# Reading a nanobody interface on a bacterial response regulator

Our target was a bacterial response regulator, or possibly one domain of it. Proteins of this family relay signals in two-component systems. The site took in helix surfaces, neighboring strands and loops, and a proline-rich tail at the C-terminus.

Here is the target: MILAIVDDMIFRGKVEEAAKQMGTPLTIAADAEAALRPGQGWSRVLIDLNLSGGDVVAMIRRLREAHPDVPVVGYCSHVQQNLKTQALEAGCTTVLPRSAFVQQLPELLSVETPPNIPE

And here is the nanobody we started from: QVQLVESGGGLVQAGDSLRLSCAASGRTFIILELGWFRQAPGKERERVASIIVALDITDYADSVKGRFTISRDNAKRTLYLQMNTLKPEDTAVYYCAAKTLNLYYYWGQGTQVTVSS

Co-folded model of the target and the binder:
């Protein structure tokens, strides 16, 4: 299950539509609390670093503590280098510019089969 | 899918230097970690050097620290391993590896490095 933490209506719509087109199971939340619920297994977390209503760096720190091995992909404007650095230091796996995030939604919402698995 | 192709292996003498290259082809993917691994006959595959891509943090096996240098050229989608002061113990098949968002390593075919005394 992929979690998208997005409150911007335009980007939320882009993520939802891409997941629908691909048939990818997706949970969308406005904050990190969904990711912190006991027993929830995420394969990947996507997070808008410009979430309103909170300290996104602190949210990322909590996410990483709760999910040590889950990829956390943040996105923000390409000019927000300080925010990018803070997010990486807090535990984001990688941070994309907003344009690259949109362009790479198919990869962000896909689960690849390992190349050596028999048919 | 990602395809990785190693090059630059060969037969050299102890004390020589060698530079391995790994070119990525296929779709551009989000890469979390890049690395070089090696496997000598009768031994388990071992990590030689790696880069955590987002943080640009490198790490080396103790046996190669100070002698080998991992680097990359993002514009060319190429990973490198500079191997200096080679020893017979460095003889192995060397593999390039990339870890993507699915947490699975994609492997190259390997290139043989043989160091004669």
């Amino acid at each position: 299950m992929i979690l998208a933490i997005v409150d911007d209506m335009i980007f939320r719509g882009k993520v939802e539509e891409a997941a629908k087109q691909m048939g990818t199971p997706l949970t969308i939340a406005a904050d990190a609390e969904a990711a912190l619920r006991p027993g929830q297994g995420w394969s990947r977390v996507l997070i808008d670093l410009n979430l309103s209503g909170g300290d996104v760096v602190a949210m990322i720190r909590r996410l990483r503590e709760a999910h040590p091995d889950v990829p956390v992909v943040g996105y923000c404007s390409h000019v927000q280098q300080n925010l990018k650095t803070q997010a990486l230091e807090a535990g984001c796996t990688t941070v994309l510019p907003r344009s690259a995030f949109v362009q790479q939604l198919p990869e962000l919402l896909s689960v690849e089969t390992p190349p050596n698995i028999p048919e | 899918q990602v395809q990785l192709v190693e090059s630059g292996g060969g037969l050299v003498q102890a004390g020589d230097s060698l530079r391995l290259s790994c070119a990525a082809s296929g779709r551009t993917f989000i890469i979390l970690e890049l690395g070089w691994f090696r496997q000598a006959p009768g031994k388990e595959r071992e990590r030689v050097a790696s880069i955590i891509v987002a943080l640009d943090i490198t790490d080396y096996a103790d046996s190669v620290k100070g002698r080998f240098t991992i680097s990359r050229d993002n514009a060319k989608r190429t990973l490198y391993l500079q191997m200096n002061t080679l020893k017979p113990e460095d003889t192995a098949v060397y593999y390039c590896a990339a870890k993507t968002l699915n947490l699975y390593y994609y492997w190259g075919q390997g290139t043989q490095v043989t160091v004669s005394s």

All the structures and outcomes you will meet came from computation, and none was measured at the bench. Numbering runs sequentially along each chain and follows no antibody scheme. Substitutions were always in the binder, and each design was compared with the best so far, which I'll call the parent sequence.

## CDR1 and the helix around E107

We began with F29->V + I31->V. The binder's F29 rested against the target's E107, while I31 had no lasting contact. Against the parent sequence, predicted binding was about equivalent. V29 still met E107 and V31 stayed clear of the target, so a small nonpolar side chain seemed able to stand in for the ring. Neither substitution was kept.

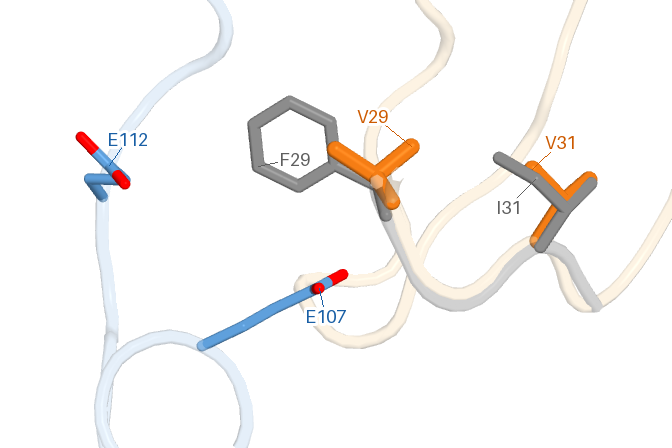
F29->V + I31->V near target E107 and E112, with old side chains in gray, new ones in orange and target residues in blue. Here and below, any dashes link polar atoms that lie close in one sampled model; a bond that most other predictions lack is treated as absent in the text.

Next came F29->K + L32->H. Besides F29 on the target's E107, this involved L32, which lay against the target's T93 and T94. For this variant, predicted affinity declined sharply. No reliable pose emerged. Both positions had traded a hydrophobic side chain for a polar one, and either might have been responsible.

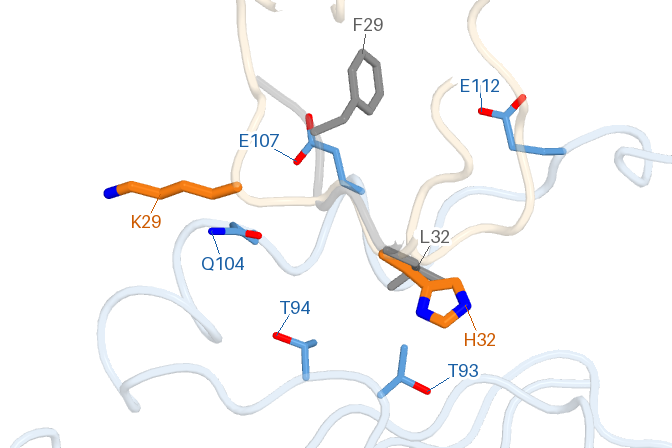
F29->K + L32->H with target T93, T94, Q104 and E107.

Then we saw F29->H alone, again replacing the ring beside the target's E107. In its presence, modelled binding appeared greatly diminished. The complex could not be placed with confidence. Histidine is closer to phenylalanine in shape than valine is, so I infer that nonpolar character mattered more here than having a ring.

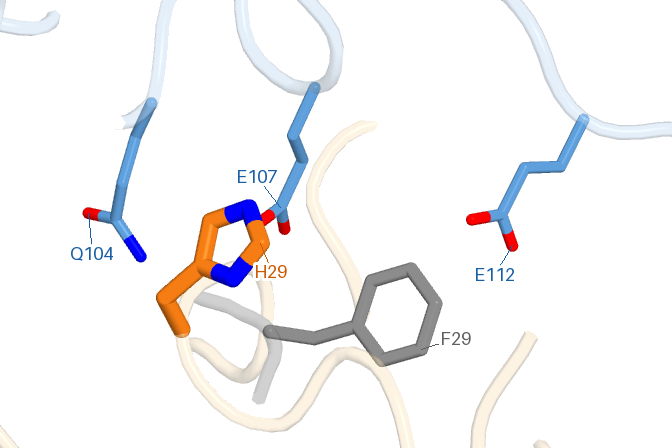
F29->H laid onto the parent's pose, with target Q104, E107 and E112.

R27->H changed an arginine that only grazed the target's E107. Predicted binding held. H27 made no persistent contact, which suggested that the arginine had contributed little despite its opposite charge. The parent sequence stayed as it was.

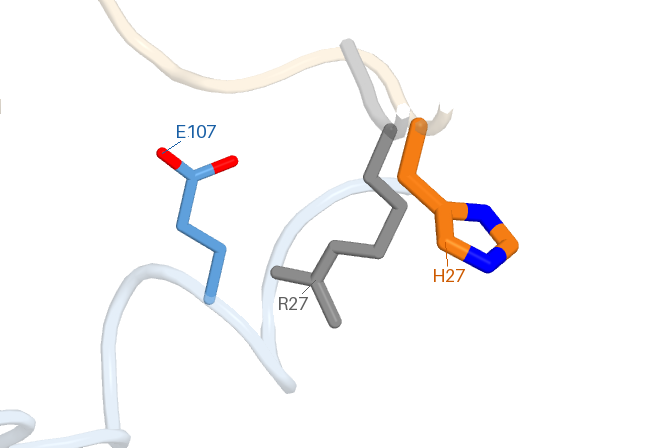
R27->H with target E107.

## CDR3 and the proline-rich tail

F29->H + Y104->K paired the substitution beside the target's E107 with one in CDR3, where Y104 lay on the target's P114 and P115. Compared with the parent sequence, binding was predicted to be far weaker. Again there was no dependable pose. F29->H had done as much by itself, so we learned little about the lysine.

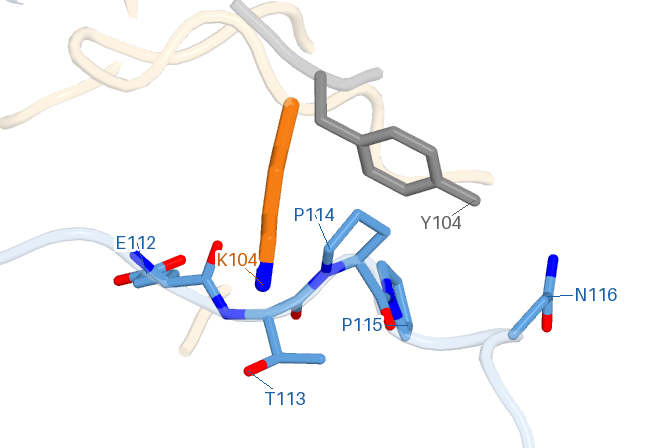
Y104->K laid onto the parent's pose, with the target tail from E112 to N116.

Y104->G removed the side chain that covered those two target prolines. The computed affinity held steady. G104 just brushed P114, and the binder's A54, L103 and Y106 lost their contacts with T94, P71 and P115, respectively. Meanwhile, the binder's L101 reached the target's V73. That may have compensated, though the contacts don't fully explain the result. The glycine was not retained.

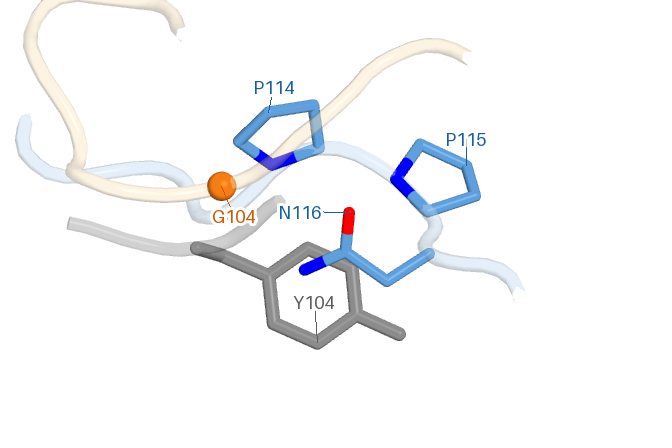
Y104->G with target P114, P115 and N116.

I31->V + Y104->W combined a residue that had no steady contact with that same tyrosine on the target's P114 and P115. With the pair present, predicted binding appeared enhanced, and this became the parent sequence. W104 spread across the target's T113, P114 and P115 and hydrogen-bonded to the backbone of E112, while the binder's N102 picked up V111. Tryptophan offers prolines a broad aromatic face and also carries an NH donor. Since V31 still made no contact, the tryptophan was the likelier contributor, although it was never tried alone.

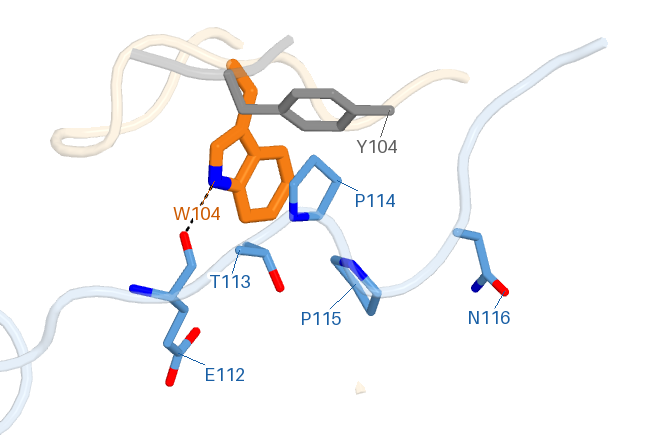
Y104->W with the target tail from E112 to N116.

In L103->G + Y105->M, the outgoing leucine packed against the target's P71, and the tyrosine had no regular partner. Predicted binding improved, and both substitutions were carried forward. G103 only skimmed the target's P114, but M105 settled onto E112 and P114. The binder's L101 gained V73, and N102 bonded to the backbone of S110. In exchange, W104 gave up its E112 bond and its T113 contact, and A54 left T94. Perhaps glycine let the loop resettle while flexible methionine fitted along the tail, but we could not separate their effects.

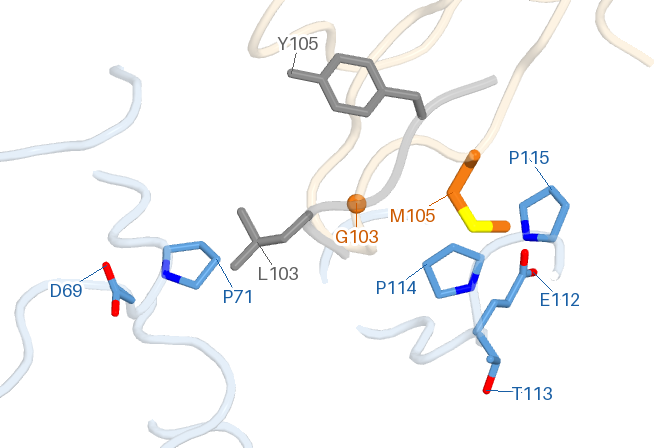
L103->G + Y105->M with target P71 and the tail from E112 to P115.

## The base of the tail and the flanking contacts

Now take L55->I + N102->S. In CDR2, L55 lightly touched the target's L88. N102 hydrogen-bonded to the target's R44 and to the backbone of S110 and E112, and packed against V111 and E112. Relative to the parent sequence, predicted binding was weaker. I55 kept the light touch, and the binder's A54 swapped L88 for T94, but S102 was left merely resting on E112. Asparagine's amide can donate and accept hydrogen bonds at a reach serine lacks, so losing it was the more plausible cost.

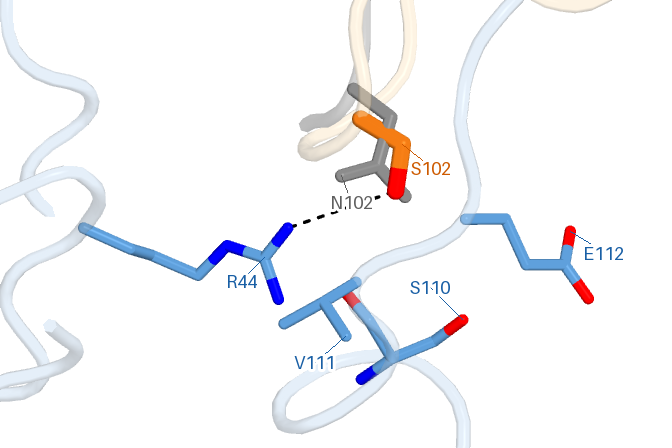
N102->S with target R44, S110, V111 and E112.

F29->R returned to CDR1, where the phenylalanine by now only brushed the target's E107. For this variant, predicted affinity fell steeply. No trustworthy pose was found. You might have expected a salt bridge to the glutamate, but the result fitted a preference for nonpolar side chains here. So faint a contact could hardly explain it, and F29 may also have helped shape its own loop.

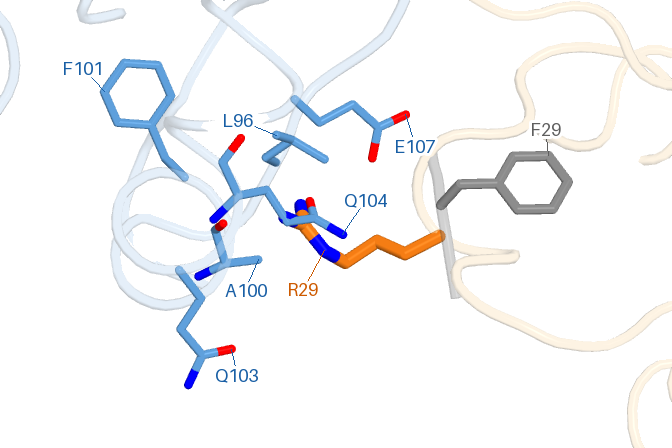
F29->R laid onto the parent's pose, with target L96, F101, Q104 and E107.

F29->V + N102->T altered that light contact with the target's E107 together with the asparagine bonded to R44, S110 and E112. In their presence, modelled binding appeared diminished. V29 grazed the target's Q104 and E107. T102 packed along S110, V111 and E112 and kept the E112 backbone bond, but lost the bonds to R44 and S110. Valine had been tolerated in an earlier background, so suspicion fell mainly on the threonine.

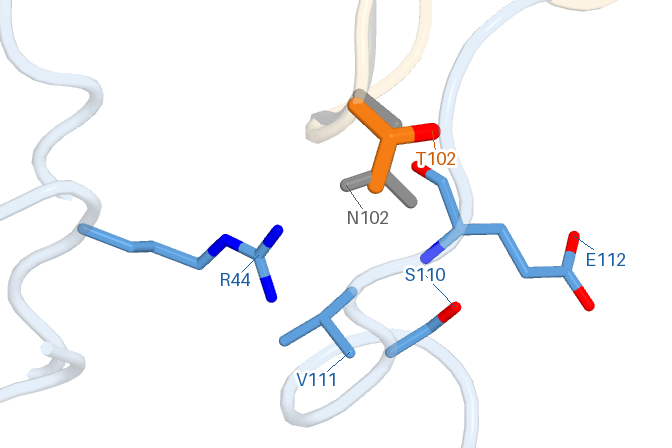
N102->T with target R44, S110, V111 and E112.

N102->S + M105->Y replaced the same hydrogen-bonding asparagine and the methionine lying on the target's E112 and P114. Predicted binding worsened. S102 made only glancing contact with the target's R44, E112 and P114, while Y105 sat on P114 and P115. The ring had found the prolines, but that apparently did not make up for the missing hydrogen bonds.

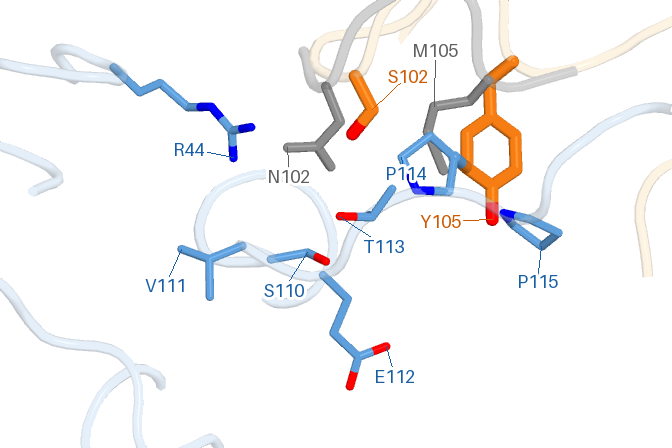
N102->S + M105->Y with target R44 and the stretch from S110 to P115.

L101->V shortened a residue that packed against the target's R44, V73 and L108 and bonded to R44 through its own backbone. Against the parent sequence, binding was predicted to be stronger, and the valine was adopted. V101 let go of V73 but kept the rest. The binder's N102 added a further hydrogen bond to S110, A54 regained T94, and framework Y95 met the target's I117. The smaller side chain probably allowed the surrounding surfaces to seat better.

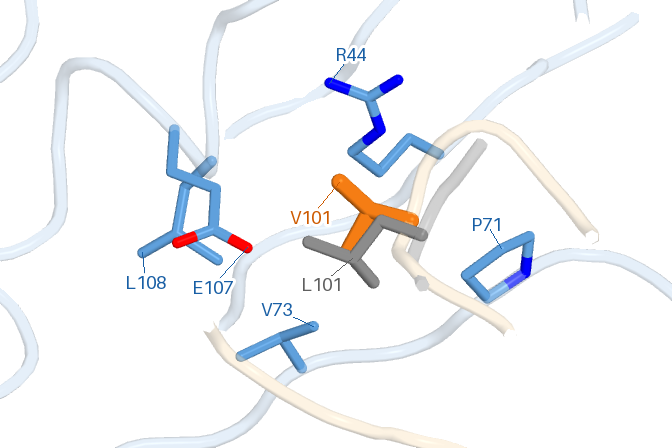
L101->V with target R44, V73 and L108.

With L55->Y + W104->G, we changed a leucine packed against the target's L88 and a tryptophan now only skirting P114 and P115. The computed affinity declined heavily. No convincing pose remained. Glycine at 104 had been tolerated before, which might point to tyrosine crowding L88. However, it now sat next to G103 and could have made the loop too flexible, so the cause stayed open.

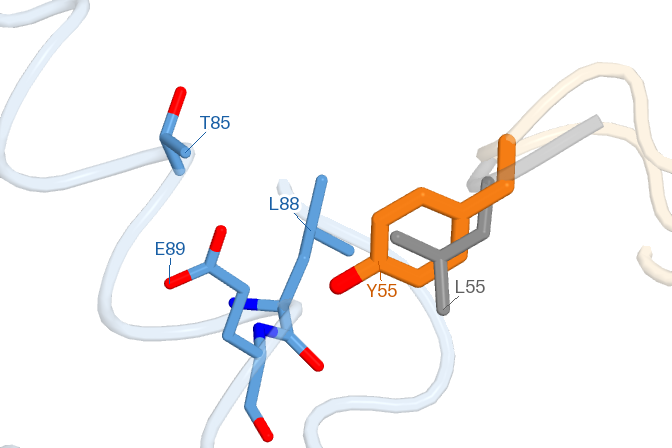
L55->Y with target T85, L88 and E89.

N102->S + M105->W involved the asparagine bonded to the target's R44, S110 and E112, and a methionine that now ran along E112 through P115. With both substitutions, predicted binding appeared much diminished. The pose shifted, leaving S102 barely reaching R44 and W105 barely reaching P115. The binder's L32, V101 and W104 found P71, E107 and P114, respectively, but its R45 and Y95 lost I117, and A54 lost L88. A bulky ring may have compounded the loss of the amide.

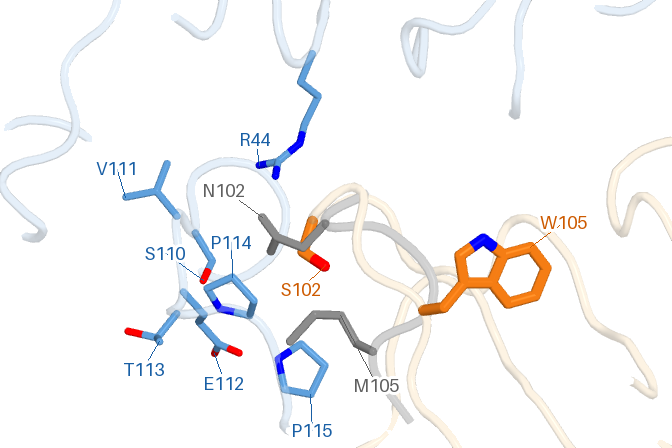
N102->S + M105->W with target R44 and the stretch from S110 to P115.

## CDR1 and the helix from Q104 to L108

I30->H replaced an isoleucine that nestled against the target's Q104, E107 and L108, with its backbone hydrogen-bonded to E107. Predicted binding worsened greatly. The nanobody took a different pose, in which H30 packed against and hydrogen-bonded to the target's E112. A polar ring presumably fitted poorly among L108 and the carbon stems of Q104 and E107, and the new bond did not compensate.

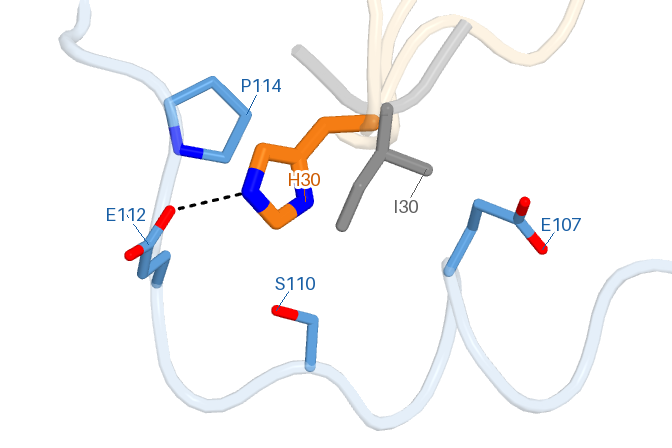
I30->H with target E107, S110, E112 and P114, the parent superimposed on the variant's pose.

## The interface as a whole

The best design overall was the one produced by L101->V, carrying I31->V + L101->V + L103->G + Y104->W + Y105->M. It was predicted to bind far better than the starting nanobody, with a confidently modelled interface.

Its sequence was: QVQLVESGGGLVQAGDSLRLSCAASGRTFIVLELGWFRQAPGKERERVASIIVALDITDYADSVKGRFTISRDNAKRTLYLQMNTLKPEDTAVYYCAAKTVNGWMYWGQGTQVTVSS

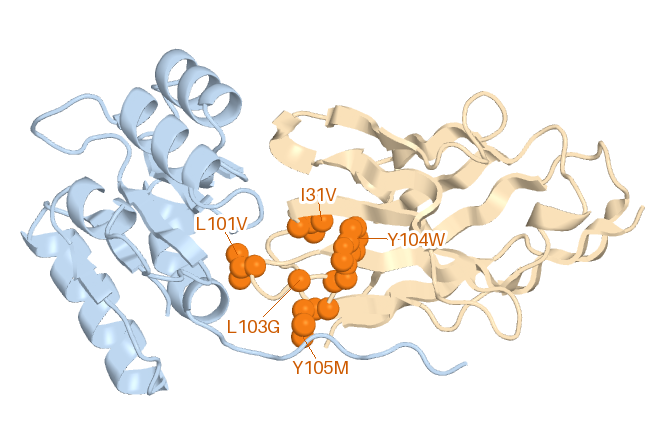
The final complex, with the target in pale blue, the binder in pale orange and side chains that differ from the start as orange spheres.

So what did this target want? On the helix, the predictions favored a branched hydrophobic residue at binder position 30, against the target's Q104, E107 and L108, and a nonpolar neighbor at 29. The binder's L32 covered T93 and T94, while A54 and L55 met L88, although none of these was varied alone.

In CDR3, they favored a compact valine at 101 against the target's R44 and L108, and asparagine at 102 bridging R44, S110 and E112. Methionine at 105, introduced with glycine at 103, followed the tail from E112 to P115. Framework R45, Y95 and W107 met the target's I117, with W107 also on P115. Tryptophan at 104 arrived with a predicted gain but ended up peripheral.

The predictions argued against histidine at 29 or 30, and against a positive charge at 29, however inviting the target's E107 looked. Every design that replaced N102 with serine or threonine also fared worse, as did those that swapped M105 for an aromatic ring, though always alongside another substitution. Overall, they favored well-fitted nonpolar side chains around an asparagine that tied the target's R44 to the base of its tail.